The target is a DUF4242 domain-containing protein from Pseudomonadota.

Target sequence: MTIFSVRRRRAWVEPSQLEATAVKSERIANGQMRGRLRWIRSYILQEADGSLGSICIYEAHSAEVIAQHARLVGMPADEITPIRNTVIVQDDPIRRSRPETDAWSTRNPNRQERTEP

Starting nanobody, numbered sequentially rather than by an antibody scheme: EVQLVESGGGLVQAGGSLGLSCSASGLTLRFYDLGWYRQAPGKQREFVARINNRGGTEYADTVKGRFTISRDNAKNTVYLQMNSLKPEDTAVYYCSSEFLGLLEYWGQGTLVTVSS

Predicted structure:
Amino acid sequence: MTIFSVRRRRAWVEPSQLEATAVKSERIANGQMRGRLRWIRSYILQEADGSLGSICIYEAHSAEVIAQHARLVGMPADEITPIRNTVIVQDDPIRRSRPETDAWSTRNPNRQERTEP
Amino acid sequence: EVQLVESGGGLVQAGGSLGLSCSASGLTLRFYDLGWYRQAPGKQREFVARINNRGGTEYADTVKGRFTISRDNAKNTVYLQMNSLKPEDTAVYYCSSEFLGLLEYWGQGTLVTVSS
């Protein structure tokens, strides 16, 4: 199998769409496409128009397998490029802790669950 | 649909240990950064510990060396092991999950009381 870079341009308007896509992507890769590809890594991009895109790294038998996976998931595969070699200079950064403020809590969906009987 | 449920809270004597767990439903924790926060009566909610989706950890200075966060993605669960507990650790402990810094989910909390 070969490693591929997959560019997905302006794929998601809202983060919840990306969240749903990620769940479906894993389910299809591990289900009906099991053994044909392996999802390695994704970088989520802030597009100029405010939407989200990605660069995803997959191991697969061919670019056509990656295109089929993208069709089944319902996401773009605008450019599928074989990766010849990998150089790792440093690891990706570890995300820092978030501030403990009310602004942090305004994105908490479980705030609505606190109002239940 | 998405729920985070904390368990394992209770009353424990100072110097004791307690393990918290948080089970998720309606989401796959593998894609999430996970955390524990706490809120003592009359105080603001404060950060306790965080573990990213690659296993990297971060702790508040007040708990470093005493608390350990871990995750089991196969069980869709995050854990907080609390050792050498102090009365100052008394709080409601909340589990959180965060998707890409863009979406956040919170549990309802579990009460930990540390008696002197």
């Amino acid at each position: 199998m070969t490693i591929f870079s997959v560019r997905r341009r302006r794929a998601w308007v809202e983060p919840s769409q990306l969240e749903a896509t990620a769940v479906k992507s894993e389910r299809i890769a591990n289900g009906q496409m099991r053994g044909r590809l392996r999802w390695i890594r994704s970088y989520i991009l802030q597009e100029a128009d405010g939407s989200l895109g990605s660069i995803c790294i997959y191991e697969a038998h061919s670019a056509e397998v990656i295109a089929q996976h993208a069709r089944l998931v319902g996401m773009p595969a605008d450019e599928i490029t074989p990766i010849r070699n990998t150089v790792i200079v440093q690891d990706d950064p570890i995300r820092r802790s978030r501030p403990e403020t009310d602004a942090w809590s305004t994105r908490n969906p479980n705030r609505q669950e606190r109002t239940e009987p | 649909e998405v729920q985070l449920v904390e368990s394992g809270g209770g009353l424990v004597q100072a110097g004791g240990s307690l393990g918290l767990s948080c089970s998720a439903s309606g989401l796959t924790l593998r894609f999430y950064d996970l955390g524990w926060y706490r809120q003592a009566p009359g105080k603001q909610r404060e950060f306790v510990a965080r573990i990213n989706n690659r296993g990297g950890t971060e702790y508040a200075d007040t708990v470093k060396g005493r608390f350990t966060i871990s995750r089991d993605n196969a069980k869709n669960t995050v854990y907080l092991q609390m050792n050498s507990l102090k009365p100052e650790d008394t709080a409601v402990y909340y589990c959180s999950s965060e998707f890409l810094g863009l979406l956040e989910y919170w549990g309802q909390g579990t009460l930990v009381t540390v008696s002197s």

All structures and binding outcomes here are computed predictions, untested by experiment.

The first variant, F31L+N52D+E104Q, is predicted to outperform the starting design. In CDR1, the smaller L31 keeps phenylalanine's hydrophobic contacts with target A22, V23 and W39. In CDR2, D52 settles against target I94, while Q104 in CDR3 gives up a salt bridge to target R98. The binder shifts, and its N53 gains a hydrogen bond to target R95. No change can be credited alone, and all three enter the working design.

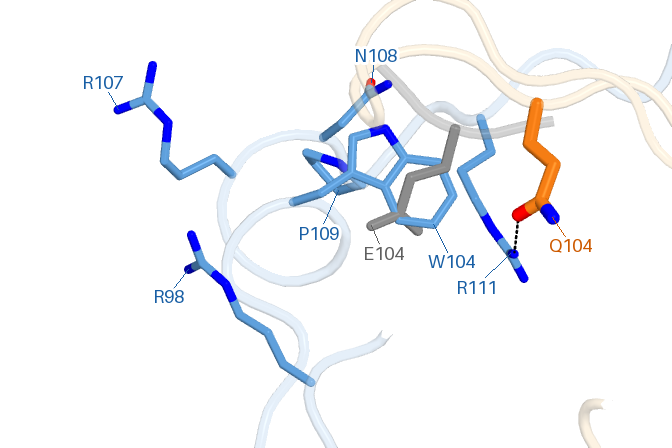
E104Q near target R98, W104 and R111, with the old side chain gray, the new one orange and target residues blue. Here and below, any dashes link polar atoms that lie close in one sampled model; the discussion ignores those that don't recur across predictions.

Set against the working design, L31R+D52N shows far inferior predicted binding. No reliable binding arrangement emerges, so there are no new contacts to inspect. Arginine's charge may suit leucine's hydrophobic patch poorly, though the reversal at position 52 could also contribute. Neither change is kept.

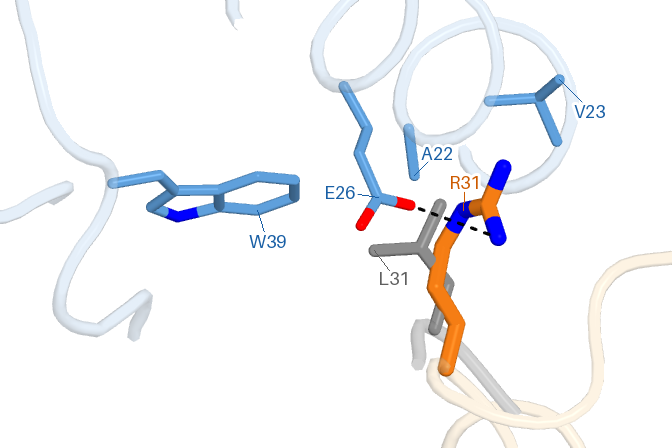
L31R with target A22, V23, E26 and W39.

With R54H+T57V+F99V in place, the binder is expected to bind far worse. Its F99 spans target L18, E19 and A22, whereas valine reaches only E19. H54 loses arginine's hydrogen bonds to the backbone of target D92 and P93, position 57 stays peripheral, and the binder moves. Reduced coverage of the target helix is one likely cost, and the variant is dropped.

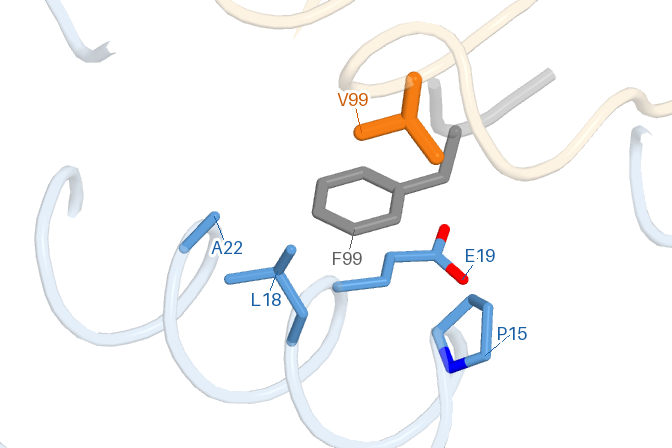
F99V with target P15, L18, E19 and A22.

For G56D+L100R, predicted affinity declines. Binder L100 rests against target L18, but neither new charged residue finds a lasting partner. The binder shifts, losing a salt bridge and a hydrogen bond to target R95 and a hydrogen bond to D92. The working design stands.

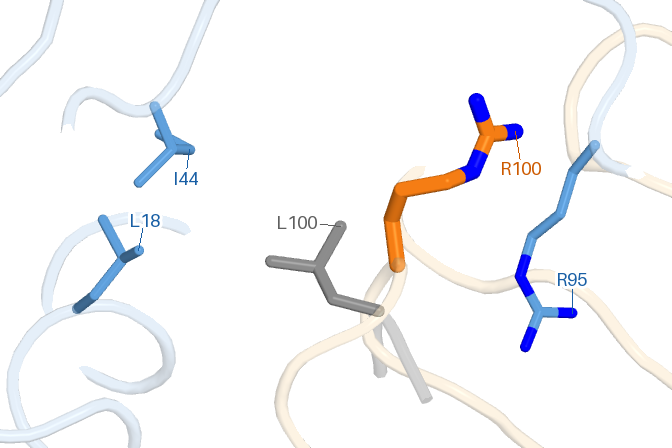
L100R with target L18, I44 and R95.

G56R+L103I outperforms the working design in the predictions. Where glycine only grazed the target loop, R56 lies against I94 and hydrogen-bonds to the backbone of D92, while binder R54 loses its bonds to that loop. I103 keeps target P15 and E19, exchanging S16 for R111 and E113. Either new set of contacts could account for the gain, and both changes are carried forward.

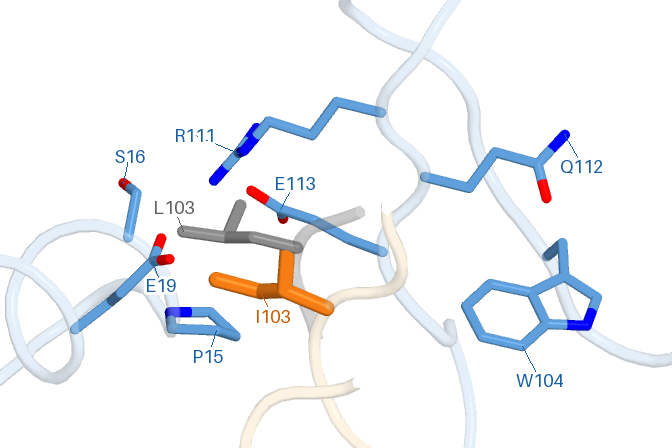
L103I with target P15, S16, E19, R111 and E113.

Compared with this new working design, E58L+L100A has superior predicted binding. In CDR2, L58 packs against target R96, which glutamate only brushed, perhaps using the nonpolar stretch of the arginine side chain. Binder L100 had become marginal to the interface, so trimming it to alanine sacrifices little contact. Both changes join the working design.

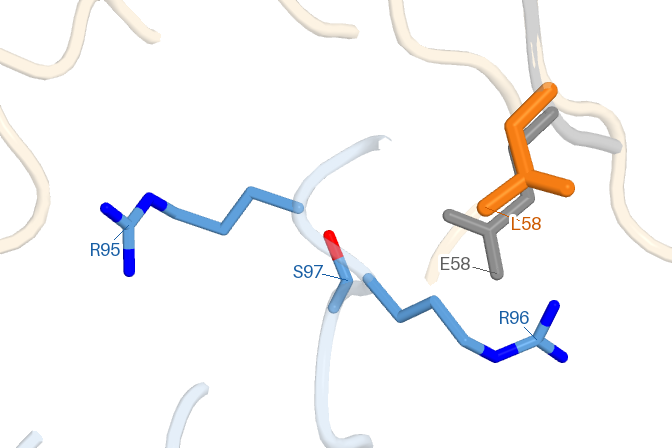
E58L with target R95, R96 and S97.

With L31W+R56S, the binder is expected to bind far worse. S56 loses the bond to target D92 and most of the contact with I94. W31 touches the same target residues as leucine, so any penalty for its bulk is not evident from the contacts. The pair is discarded.

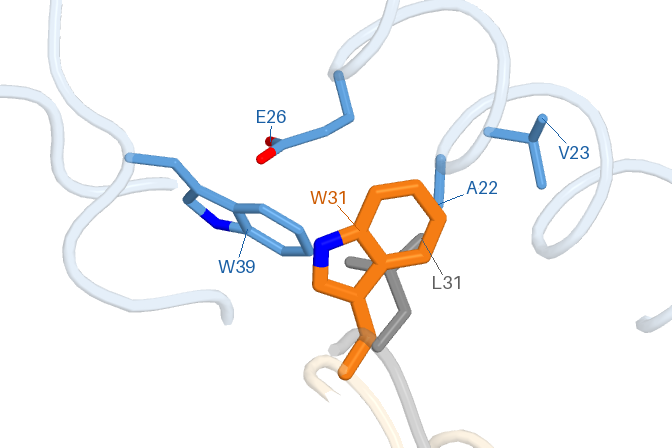
L31W with target A22, V23, E26 and W39.

For R56K+Y105E, computed affinity falls. K56 forms a salt bridge with target D91 in place of arginine's contacts. In CDR3, E105 loses tyrosine's hydrogen bond to target E19 and its packing against E19 and R111. The binder shifts, and its L102 and Q104 lose their backbone pairing with target R114 and Q112. The new salt bridge apparently cannot compensate, and neither change stays.

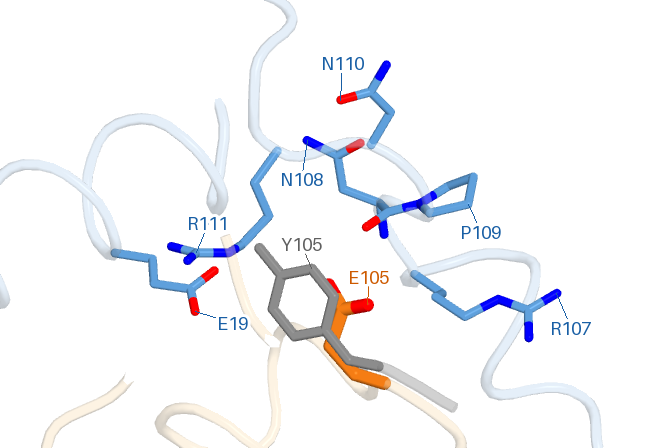
Y105E with target E19, R107 and R111.

Y32F+R54L+L58I is predicted to underperform the working design. F32 still touches target E19 but lacks the hydroxyl that bonded to it. L54 makes no lasting contact, while I58 keeps target R96 and adds I94. The missing hydrogen bond is a plausible cause, though it is not tested alone, and the variant is set aside.

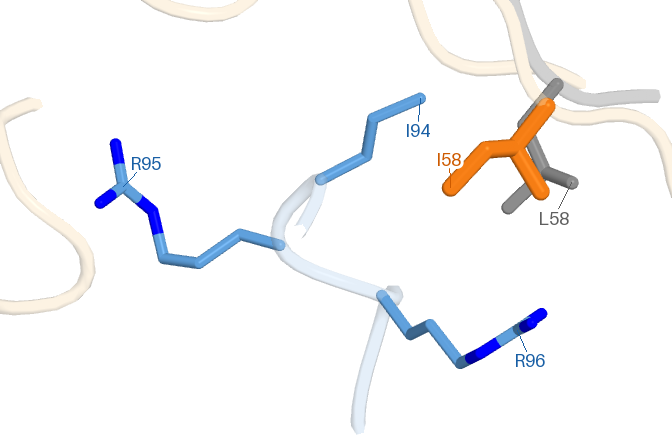
L58I with target I94, R95 and R96.

Set against the working design, R50E+I103A has inferior modelled binding. Binder R50 lies against target R95 and bonds to its backbone despite their like charges. Glutamate looks complementary, yet loses both interactions. A103 seems too short to fill isoleucine's place against target P15, E19 and R111. R50 and I103 remain.

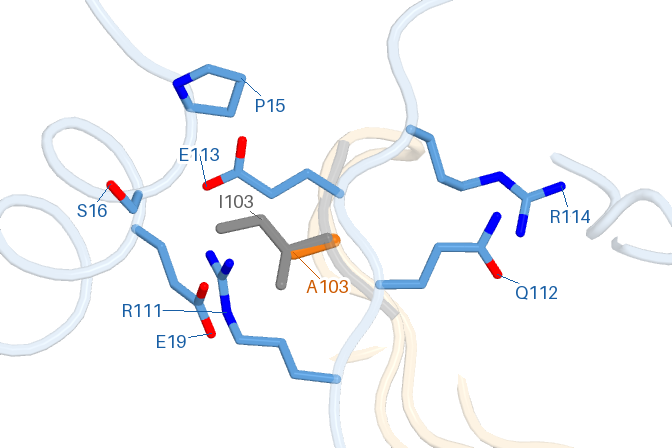
I103A with target P15, E19 and R111.

With R30G+Y105E in place, weaker binding is predicted. Glycine removes CDR1's salt bridge to target E26. E105 pairs with target R107 but abandons E19, and the shifted binder loses its backbone bond to target R114. Again a new charge pair comes with wider losses, and the working design is unchanged.

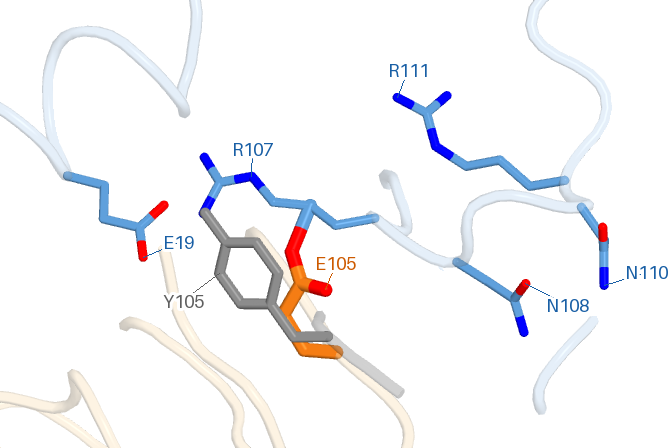
Y105E with target E19, R107, N110 and R111.

For L31W+Y32R+R56W, predicted affinity drops sharply. W31 adds a hydrogen bond to target E26 and R32 forms a salt bridge with target E19, both seemingly useful. However, W56 keeps target I94 without bonding to D92, and the binder's framework loses contacts with target S97 and W104. These losses may outweigh the additions, and none of the changes is kept.

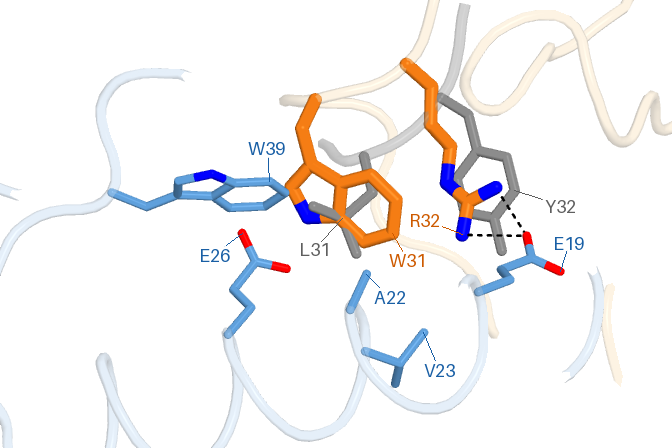
L31W+Y32R with target E19, V23, E26 and W39.

L58E+I103P is predicted to fall far short of the working design. E58 gains a salt bridge to target R96, but P103 loses isoleucine's packing, and its neighbors lose their backbone bonds to target Q112 and R114 as the binder moves. Proline's constrained backbone probably disrupts this strand-like pairing. The variant is dropped.

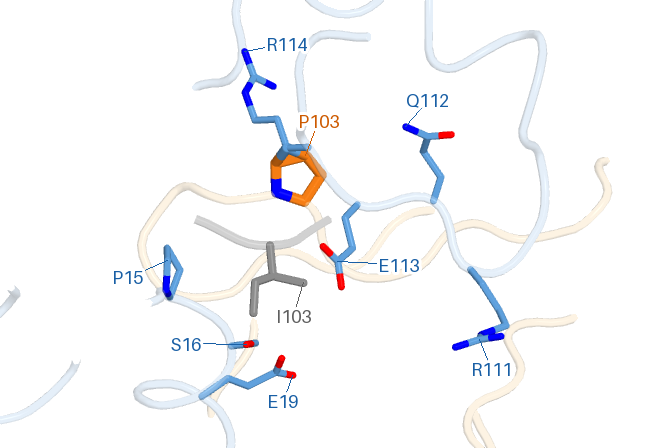
I103P with target P15, E19, Q112 and R114.

Beside the working design, T28V+Y32L shows far inferior computed binding. V28 adds packing against target V23 and E26, while L32 loses steady contact altogether. As with phenylalanine and arginine at position 32, the result suggests that tyrosine's hydrogen bond to target E19 is hard to replace. Neither change is adopted.

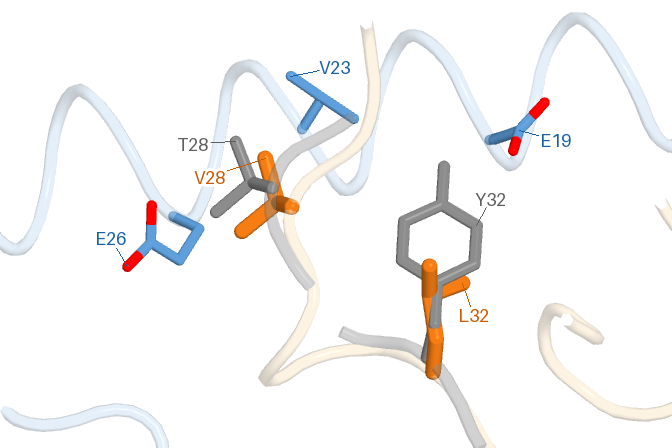
T28V+Y32L with target E19, V23 and E26.

With L31W+F99N, the binder is expected to bind much more weakly. Its placement is too uncertain to assign contacts. Both original residues lie against the target helix around A22, so enlarging one while making the other small and polar may spoil that fit. The working design stands.

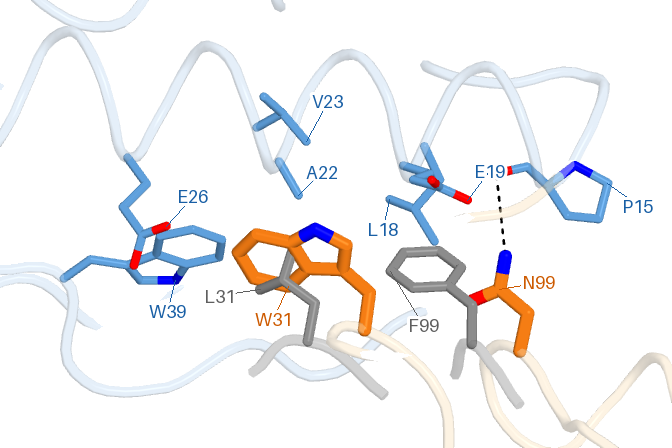
L31W+F99N with target L18, E19, A22 and W39.

For E98P+F99L, predicted affinity declines steeply, again without a dependable model of the complex. The changes remove the glutamate that pairs with target R114 and the ring that covers target L18, E19 and A22. Proline may also distort CDR3. Both are rejected.

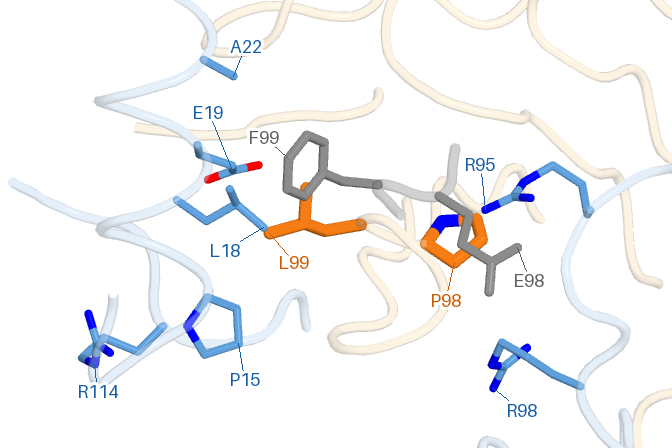
E98P+F99L with target L18, E19, A22 and R114.

T28N+E98D+I103E underperforms the working design in the predictions. N28 remains peripheral, the shorter D98 loses the salt bridge to target R114, and E103 bonds to the backbone of target S16 but brings negative charge close to E19. The binder shifts and loses its backbone pairing with target Q112 and R114. Reduced reach and repulsion may both contribute, and the variant is discarded.

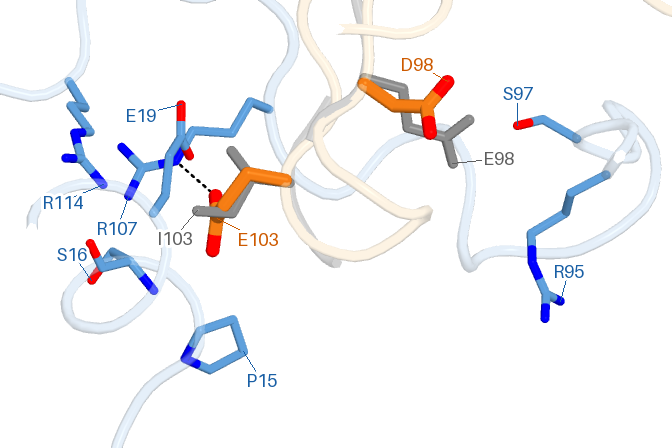
E98D+I103E with target S16, E19, S97 and R114.

Set against the working design, T28Y+R50Q+I103Y has inferior predicted binding. Y28 gains packing against target E26, and Q50 hydrogen-bonds to target R95 and S97, though it no longer packs against R95. Y103 touches target S16 and E19 but leaves P15 and R111. The lost packing may matter more than the added bonds, and these changes are not kept.

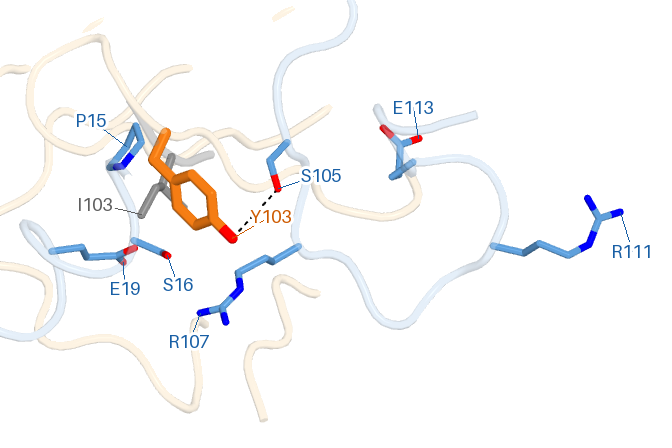
I103Y with target P15, S16, E19 and R111.

The best design overall is F31L+N52D+G56R+E58L+L100A+L103I+E104Q, which has a confidently modelled interface and is predicted to bind far better than the starting nanobody.

Final sequence: EVQLVESGGGLVQAGGSLGLSCSASGLTLRLYDLGWYRQAPGKQREFVARIDNRGRTLYADTVKGRFTISRDNAKNTVYLQMNSLKPEDTAVYYCSSEFAGLIQYWGQGTLVTVSS

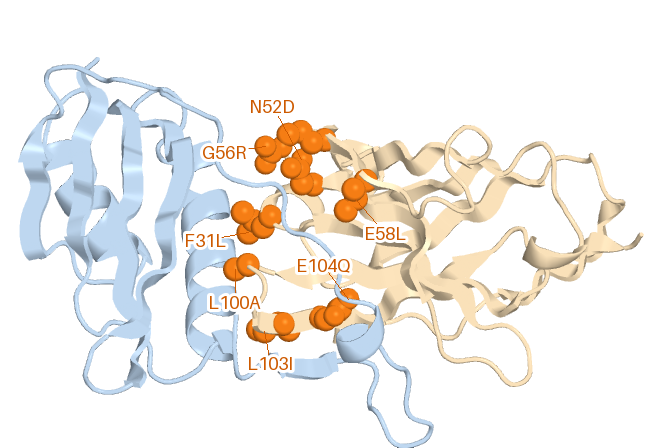
The final complex, with the target pale blue, the binder pale orange and side chains that differ from the start as orange spheres.

The predictions favor a binder that engages three parts of this target, although each residue preference is inferred from changes made in groups. Along the target helix from P15 to E26, they favor medium-sized aliphatic side chains at binder positions 31 and 103 and a phenylalanine ring at 99. Binder Y32 and Y105 supply hydrogen bonds to target E19, and binder R30 pairs with target E26.

Along the target loop from D92 to S97, they favor arginines at binder positions 50 and 56, which combine packing with bonds to the backbone, and leucine at 58 against target R96. At target N110 to R114, they favor backbone pairing with binder L102, Q104 and W106, supported by a salt bridge from binder E98.

The predictions argue against tryptophan or arginine at binder position 31, smaller residues at 99, replacement of Y32 or Y105, and proline or negative charge at 103. They also argue against accepting a new salt bridge at the expense of existing packing and backbone hydrogen bonds.